How does a small protein grip a surface that is oily in the middle and charged around the edge? That was the problem posed by this site on a predicted nucleic acid-binding PIN domain protein from the Rhizobium/Agrobacterium group. Aromatic and aliphatic side chains lay beside acidic residues and loop backbone, so a partner had to cover the greasy patch while accommodating its polar neighbors.

The target sequence was: MASIDRIYLDTNVFVLAFERKDRSGAILSDLFFNVEKGSMPLFVTSELTLSELLVIPYRNGDAELIEAYAVLLQNDDWLEVVPVKRPVLIQAAMLRSHRKGLKLPDAIHLSSASGAGCSHFLTADMGINVQVAEQEGPLTVLRPDEPTLTSLIESLAR

The starting design, a 71-residue minibinder, was: MEKLVFNDFMILFVLEKLVRRMRRGESEEDREFRSRFLKRAIEATESPDFDPDSPFGRRVRRAIEELRALQ

The two are predicted to dock like this:
């Protein structure tokens, strides 16, 4: 696996890790559970992620899940949550100018990952691929499938 | 009886976050949610699916005890 610095977590990764009990979700949770604490969190996401996570819980009236995500999606030892500020928005517009079909939320996630110095972008969204990542430097797109997550855990355990 | 919409890892990560916030003196905003969440976490440890002797289960129990002690 390519050199690992920081890993950006897309919205769907949180759903898999914290709302599901399938095998991929269990491996994701194990990844987060076993990460060693350094001077900077290994995992990064965006304040945009919180707004996306809350849509279905609000629709369902699930107050407990809403409150749990509001607590979880804050800066912590294992997770950095970056704000959506003007440089991110400007870069997101630039990415969209070069790629037809790149939706604004995805561009904000990619710009946030780039701005935070992430080496990897973890997502189940097949619309985000290597071609988009290559435009702005070395950002490797990872899928939350069992082989990929297992390899990632092994790379980090050293 | 009811099942949580989120899994046990969510419980652990939120519990540990709440402990860290209390240790930093950032607890007032969380008070009502913390009380409800602690109650739900204790109920989860009483489930037959919960293994208190696993590394995960021990961490959950420690977080519960720390949260109780800090209140």
């Amino acid at each position: 696996m390519a050199s690992i610095d920081r890993i950006y977590l897309d919205t769907n990764v949180f759903v898999l890790a914290f709302e599901r009990k399938d095998r991929s979700g269990a491996i994701l949770s194990d990844l987060f559970f076993n990460v060693e604490k350094g001077s900077m969190p290994l995992f990064v996401t965006s304040e945009l992620t919180l707004s996306e996570l809350l849509v279905i819980p609000y629709r369902n009236g699930d107050a407990e899940l809403i409150e749990a995500y509001a607590v979880l999606l804050q800066n912590d030892d294992w997770l950095e949550v970056v704000p959506v500020k003007r440089p991110v928005l400007i870069q997101a517009a630039m990415l969209r100018s070069h790629r037809k079909g790149l939706k604004l939320p995805d561009a904000i996630h990619l710009s946030s990952a780039s701005g935070a110095g992430c080496s990897h972008f973890l997502t189940a969204d097949m619309g985000i691929n290597v071609q988009v990542a290559e435009q702005e430097g070395p950002l490797t797109v990872l899928r939350p499938d069992e082989p990929t997550l297992t390899s990632l855990i092994e790379s980090l355990a050293r | 009886m009811e099942k949580l919409v989120f899994n046990d890892f969510m419980i652990l990560f939120v519990l540990e976050k709440l402990v860290r916030r209390m240790r930093r003196g950032e607890s007032e905003e969380d008070r009502e949610f913390r009380s409800r969440f602690l109650k739900r976490a204790i109920e989860a440890t009483e489930s037959p699916d919960f293994d208190p002797d696993s590394p995960f289960g021990r961490r959950v129990r420690r977080a519960i005890e720390e949260l109780r002690a800090l209140q």

All the structures and effects on binding described here came from prediction, and none from measurement at the bench.

At the start, the binder's first helix laid F9, M10 and F13 against the target's F18 and its neighbors, while binder K17 and R20 paired with target D76. The second helix faced the target's E64 through V71, and the third reached the target's F33. A script chose the mutations, and each variant was built on the running best and compared with it.

The first variant, L12M/R40E, was computed to be unfavorable. In the binder's first helix, methionine kept the leucine's contact with target F33. In the second, R40 had formed a salt bridge with target E64, and glutamate put a like charge there instead. Repulsion was a plausible cause, although the two mutations were not separated.

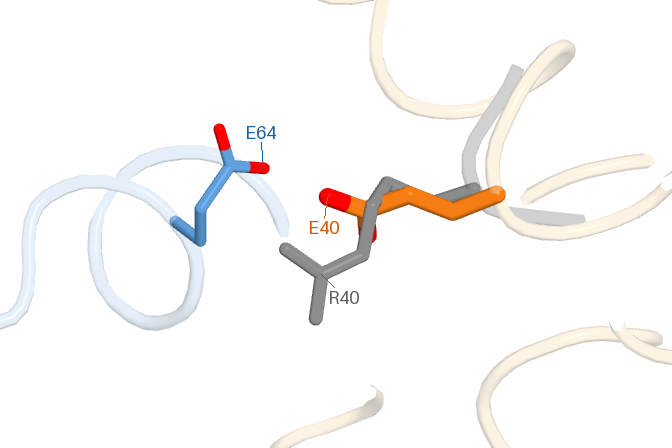
R40E is shown beside target E64, with the old side chain in gray, the new one in orange and the target's residues in blue. These views use one predicted model apiece and draw its polar contacts as dashes; the text goes by what most predictions agree on, which may be fewer bonds.

L12I/F33Y was predicted to be deleterious. Isoleucine still touched the target's F33. The binder's own F33, in its second helix, had rested on target E67, A68 and V71, and tyrosine lost A68. Binder R59 also lost its hydrogen bond to the target backbone, leaving the blame uncertain.

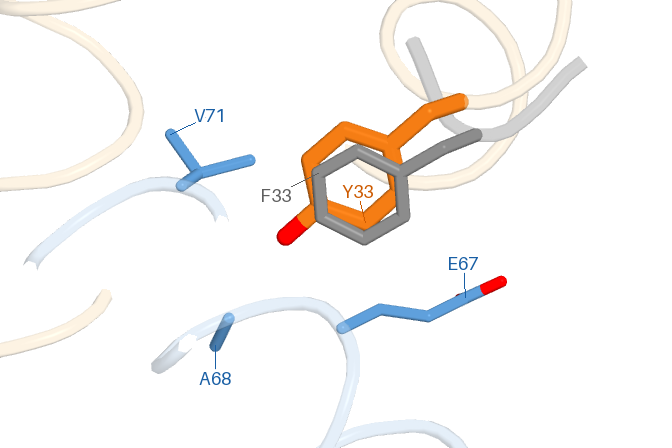
The binder's F33Y mutation is shown with target E67, A68 and V71.

For N7Y/F33N, the prediction was strongly deleterious, and the binder could no longer be placed with confidence. N7, in the loop before the first helix, had hydrogen-bonded to the backbone of target A17, F18 and R20. One mutation replaced that compact amide with a bulky ring, and the other removed a packing surface from the second helix. Either could have been responsible.

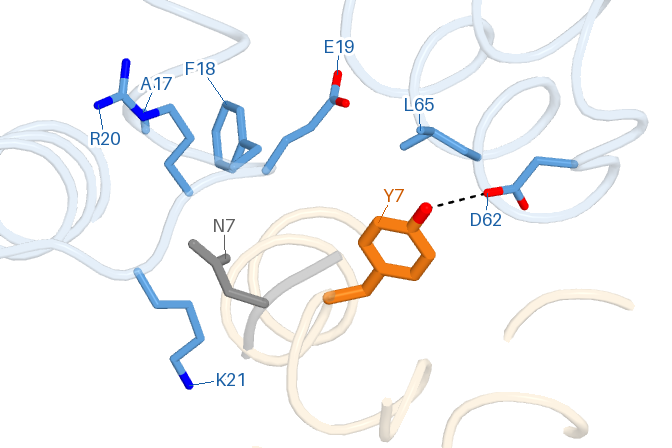
N7Y is shown with target residues including A17, F18, E19 and R20.

L4A/R40Q was predicted to be neutral, and the running best stayed unchanged. Binder L4 had only grazed target E64, and alanine made no lasting contact. Glutamine at position 40 gave up the salt bridge to E64 without introducing repulsion, which suggested that this ion pair was dispensable here.

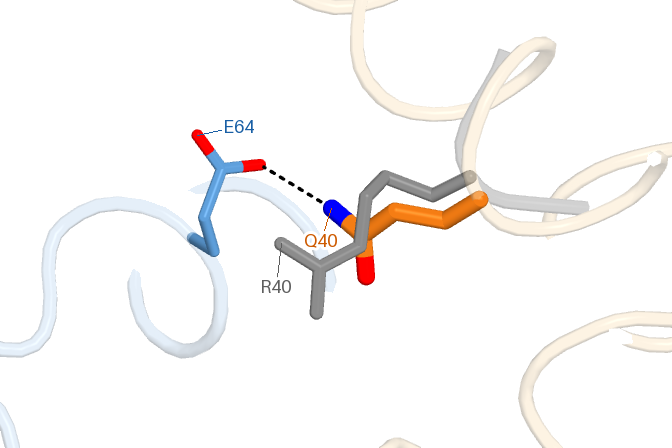
R40Q is shown next to target E64.

F9M was computed to be favorable and became the running best. The phenylalanine, early in the binder's first helix, had touched target F18, S29 and F33, while methionine touched F18 and S29. No new contact accounted for the gain, though a flexible nonpolar chain may have fitted this space more comfortably than a rigid ring.

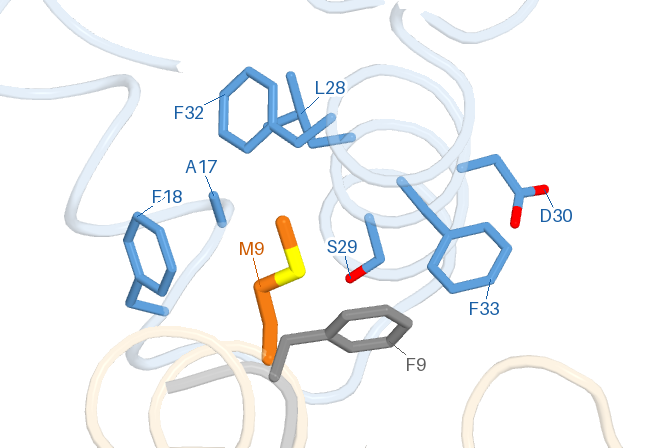
F9M is shown among target residues including F18, S29 and F33.

With V14F/P55V, the computed effect was highly unfavorable, and no reliable binding pose emerged. Binder V14 had sat against target A68, and P55 in the third helix against target F33. A phenyl ring may have been too large for the valine's place, but the proline substitution could also have contributed.

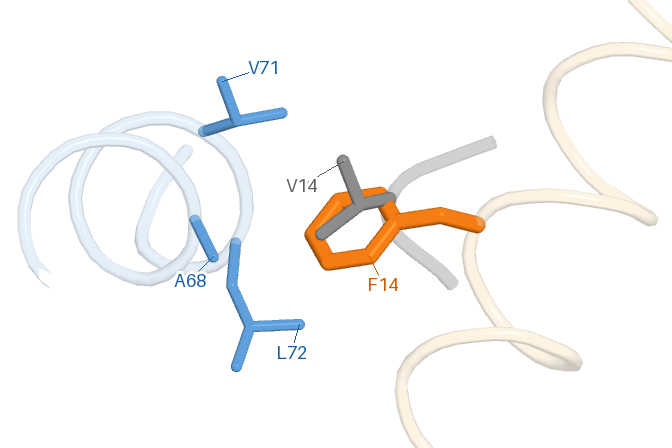
V14F is shown with target A68, V71 and L72.

N7R alone was predicted to be severely deleterious. Arginine still hydrogen-bonded to the backbone of target A17 and R20, but the main-chain hydrogen bond to target F18 disappeared. Farther away, binder M10 lost target L72 and binder F33 lost target A68. The short asparagine appeared to set the loop in a position that larger residues could not reproduce.

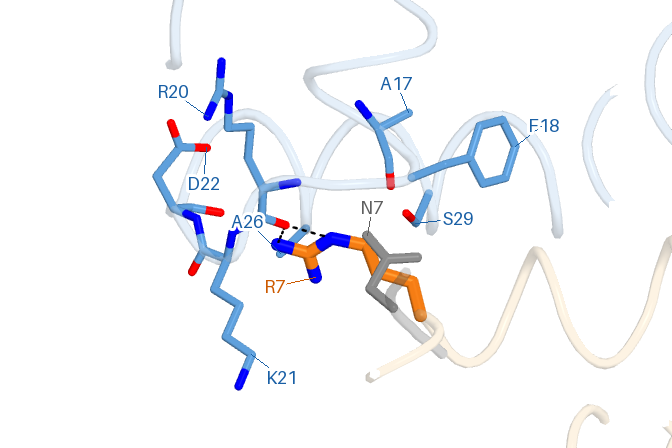
N7R is shown with target residues including A17, F18 and R20.

The binder mutation R20Y was computed to be unfavorable. The arginine, far along the first helix, had formed a salt bridge with target D76, whereas tyrosine found no consistent partner. An uncharged ring was apparently a poor match for this acidic loop.

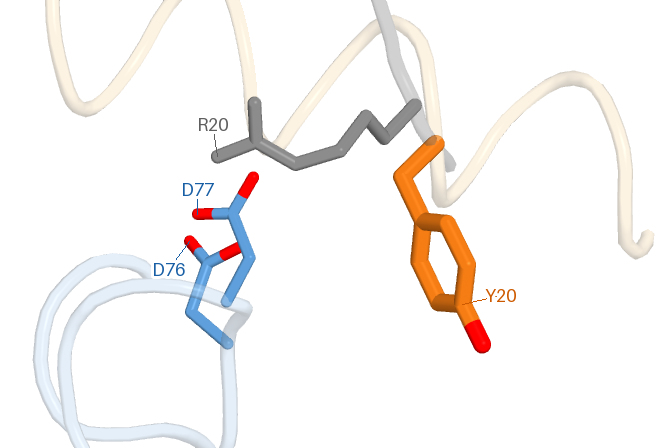
The binder's R20Y mutation is shown near target D76 and D77.

F6W/K17N came out neutral in the prediction and was not carried forward. In the binder's opening loop, tryptophan kept the contacts with target E64 and L65 and added A68. Asparagine at binder position 17 traded the lysine's salt bridge with target D76 for a hydrogen bond, and bonded to the backbone of target V71 instead of N75. Both changes may have been tolerated, or one may have offset the other.

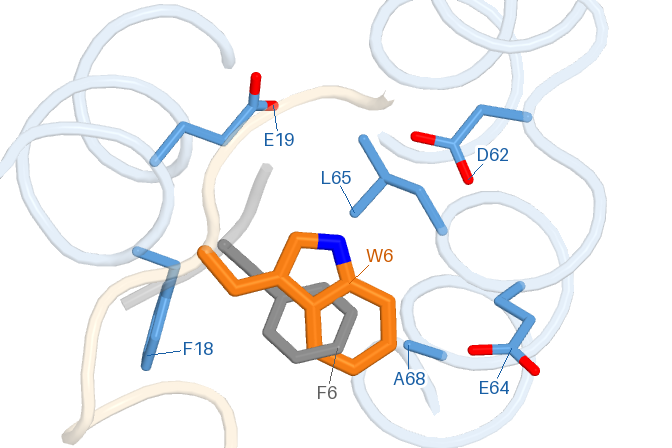
F6W is shown with target residues including E64, L65 and A68.

Tried by itself, the binder's F33Y was computed to be strongly unfavorable. As before, tyrosine kept target E67 and V71 but lost A68. In the first helix, binder M9 also lost target F18, and M10 shifted from target L72 to L65. The added hydroxyl may have been hard to accommodate without disturbing the surrounding packing.

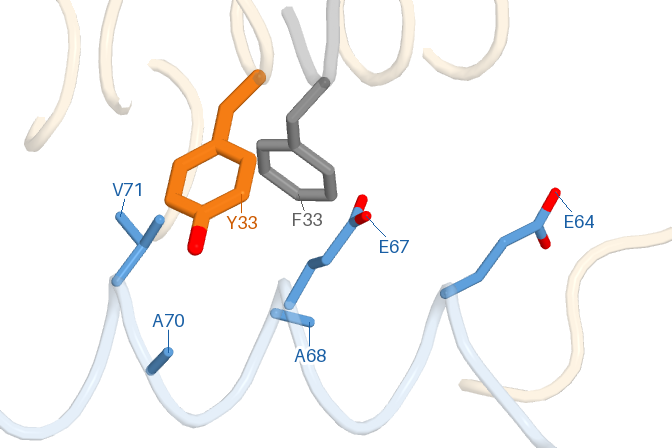
The binder's F33Y mutation is shown with target residues including E67, A68 and V71.

R20L in the binder was predicted to be deleterious. Leucine lost the salt bridge to target D76 and made no stable contact in exchange, while binder K17 and R21 lost their contacts with target Q74. Two quite different uncharged residues had now fallen short here, pointing to a preference for the positive charge.

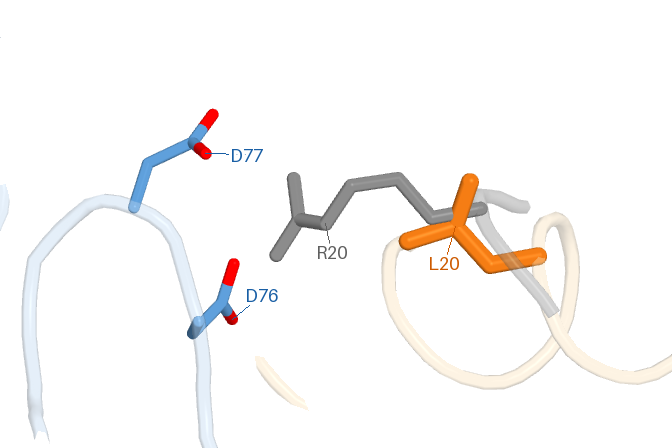
The binder's R20L mutation is shown near target D76 and D77.

M10Q/R59A was computed to be very unfavorable, leaving the binder without a dependable pose. Binder M10 had nestled among target F18, A68, Y69 and L72, where a polar amide would probably be costly to bury. Alanine also removed the long side chain with which binder R59 had leaned on target F33, so neither mutation could be singled out.

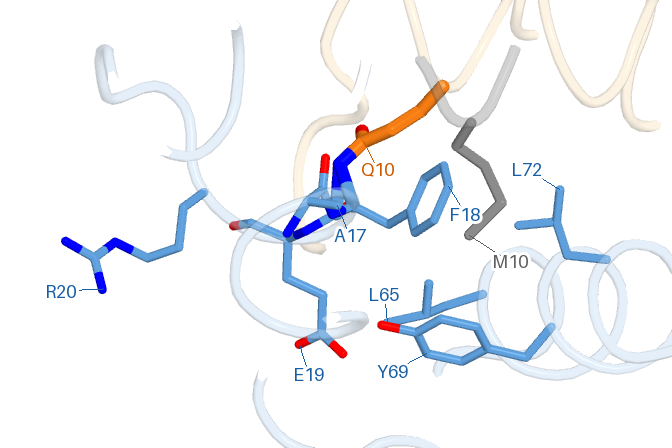
M10Q is shown among target residues including F18, Y69 and L72.

V5K/P55R was predicted to be beneficial, and both mutations joined F9M in the running best. In the binder's opening loop, valine had touched target L65, while lysine lay against target D62. In the third helix, arginine preserved the proline's contact with target F33 and added a hydrogen bond to target N34. That bond or a positive charge near the aspartate could have helped, but they were tested only together.

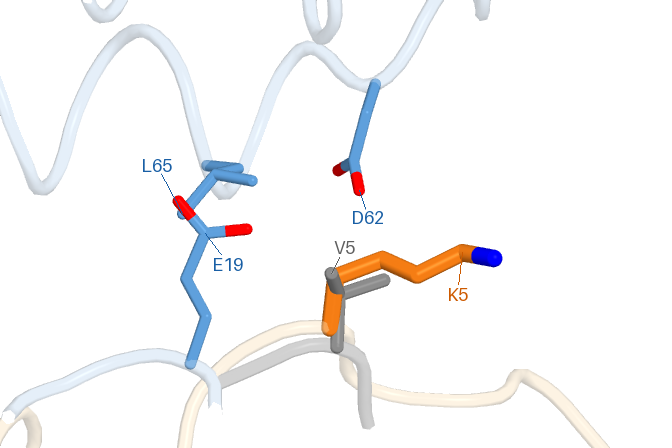
V5K is shown with target E19, D62 and L65.

F13H was computed to be unfavorable. Binder F13, in the middle of the first helix, had occupied a hollow lined by target F18, F32, F33, L72 and W78. Histidine kept F18, F32 and W78 but lost F33 and L72. Its smaller, more polar ring presumably filled this oily space less well.

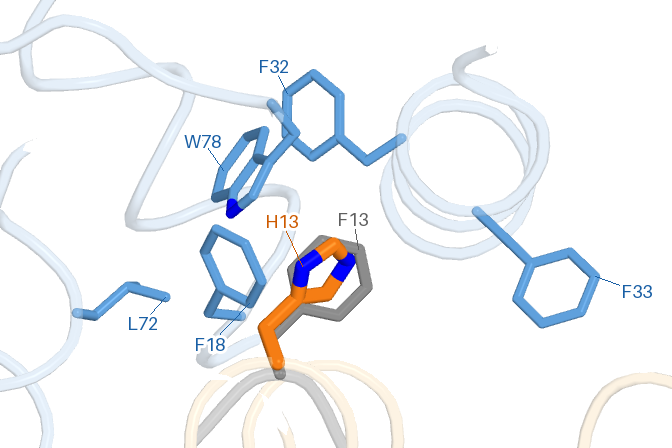
F13H is shown with target F18, F32, F33, L72 and W78.

For M10N/F13M, the predicted effect was sharply deleterious. Asparagine at binder position 10 formed hydrogen bonds to target S29 and the backbone of A17, but lost target A68, Y69 and L72. Methionine at position 13 lost target F33 and L72, as histidine had. The new polar contacts did not seem to repay the combined loss of nonpolar packing.

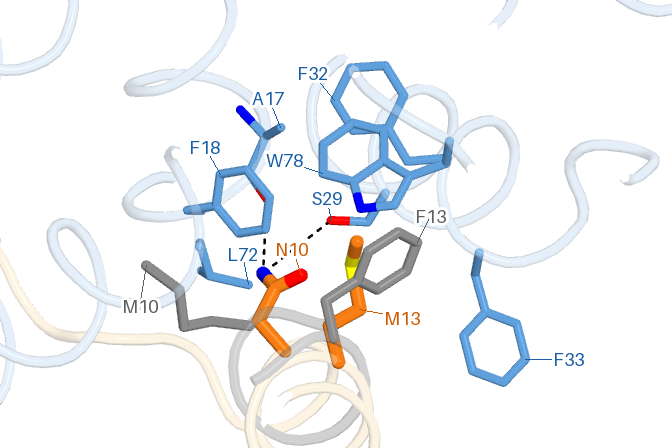
M10N and F13M are shown with target residues including A17, F18, S29, F33 and L72.

R40Q/R59V was computed to be unfavorable by a wide margin. Binder position 40 lost its salt bridge to target E64, and position 59 lost both its packing on target F33 and its hydrogen bond to that residue's backbone. Binder F56 came away from target F33 too, and R55 exchanged target N34 for a salt bridge with D30. Because R40Q had appeared in a neutral variant, R59V was the likelier cause, although the background had changed.

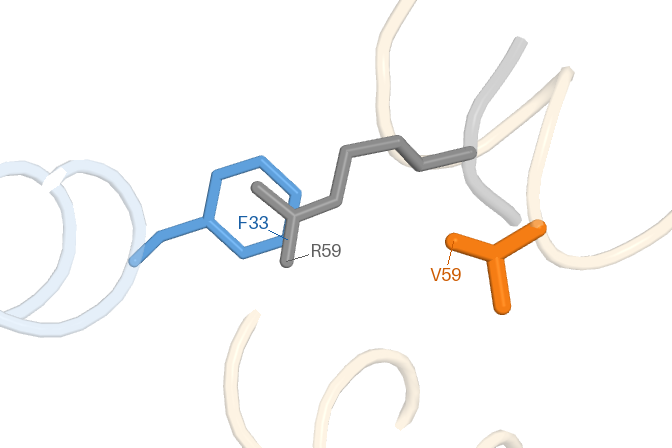
R59V is shown beside target F33.

The binder mutations F33I/F37W were computed to be favorable and entered the running best. In the second helix, isoleucine kept only target E67, giving up A68 and V71. One turn along, F37 had scarcely reached target A68, but tryptophan packed against it and hydrogen-bonded to E67. Binder R40 gained a salt bridge to target E67, while K17 lost its bridge to target D76. The smaller residue may have made room for the larger, though neither was tested alone.

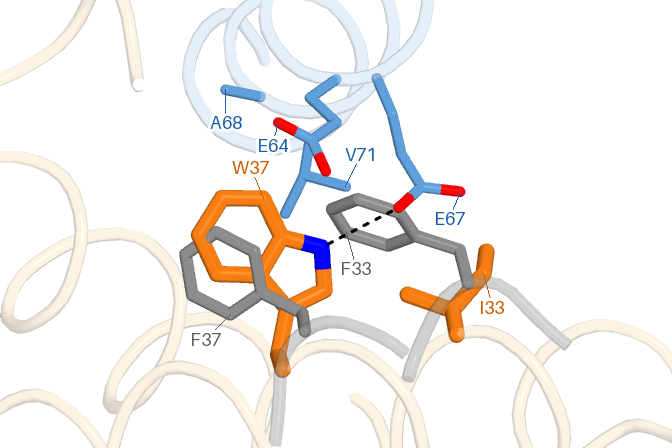
The binder's F33I and F37W mutations are shown with target E64, E67, A68 and V71.

M9E/F13H was predicted to be heavily deleterious. Binder M9, by then touching target F18, S29 and F33, gave way to a glutamate that only hydrogen-bonded to S29. Histidine also bonded to target S29 and lost F32, L72 and W78. The penalty exceeded that of F13H in the earlier background, consistent with an added cost for placing a charge at the nonpolar patch.

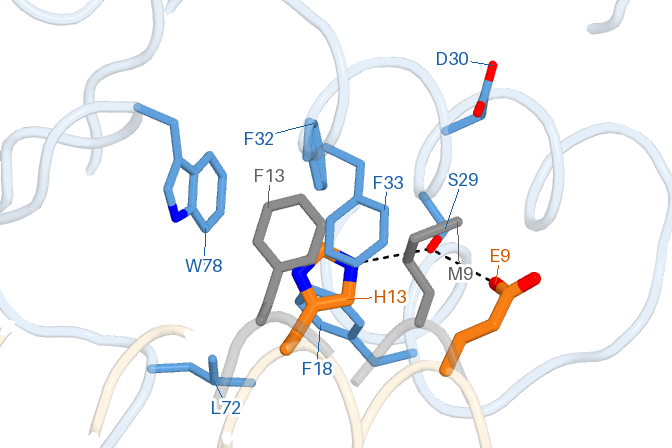
M9E and F13H are shown with target residues including F18, S29, F32, L72 and W78.

M10L/F13H was computed to be markedly unfavorable. Leucine at binder position 10 kept target F18 and A68 but lost Y69, histidine lost target W78, and binder N7 lost its hydrogen bonds to target F18. Branched leucine may not have matched methionine's reach, but histidine, already unfavorable alone, clouded that inference.

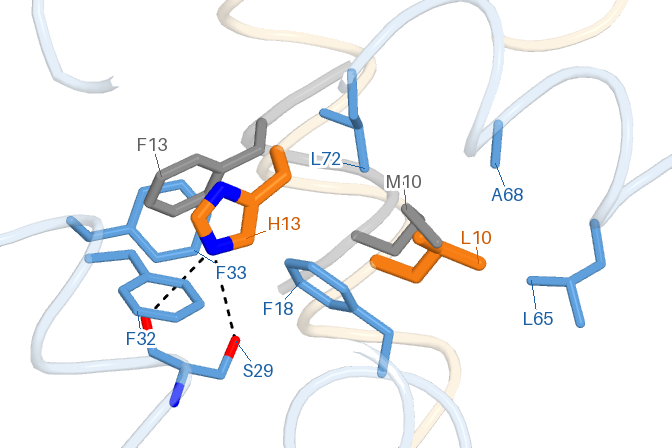
M10L and F13H are shown with target residues including F18, F32, F33, A68 and L72.

The best design overall therefore carried V5K/F9M/F33I/F37W/P55R. It was predicted to bind far better than the starting design, with a confidently modelled interface.

Its sequence was: MEKLKFNDMMILFVLEKLVRRMRRGESEEDREIRSRWLKRAIEATESPDFDPDSRFGRRVRRAIEELRALQ

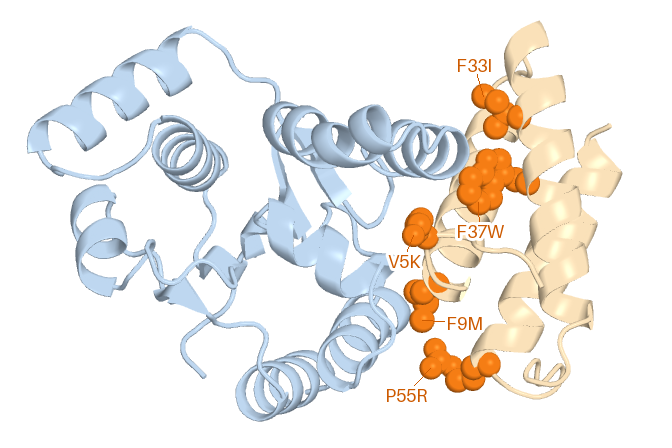
The whole final complex is shown with the target in pale blue, the binder in pale orange and the side chains that differ from the start as orange spheres.

So what did this target want from a binder? At the center, the predictions favored nonpolar side chains over the target's F18 and its neighbors: methionine at binder position 9 and phenylalanine at 13, supported by the original M10 and small V14. They favored keeping asparagine at binder position 7 to meet the target's loop backbone, and arginine at 20 to face target D76 and D77. On the second helix they favored I33 together with W37 against target E67 and A68. On the third, they favored long arginines at 55 and 59 by target F33 and N34, although R55 was gained only alongside K5 and R59 was never changed alone.

The clearest things to avoid, according to the predictions, were arginine at binder position 7, histidine at 13, tyrosine at 33 and uncharged replacements at 20. Paired mutations warned more tentatively against polar residues at 9 or 10, a bulky ring at 7 or 14, a negative charge at 40 and a short side chain at 59. Overall, the predictions favored a closely fitted nonpolar center, with hydrogen bonds and positive charges at the rim.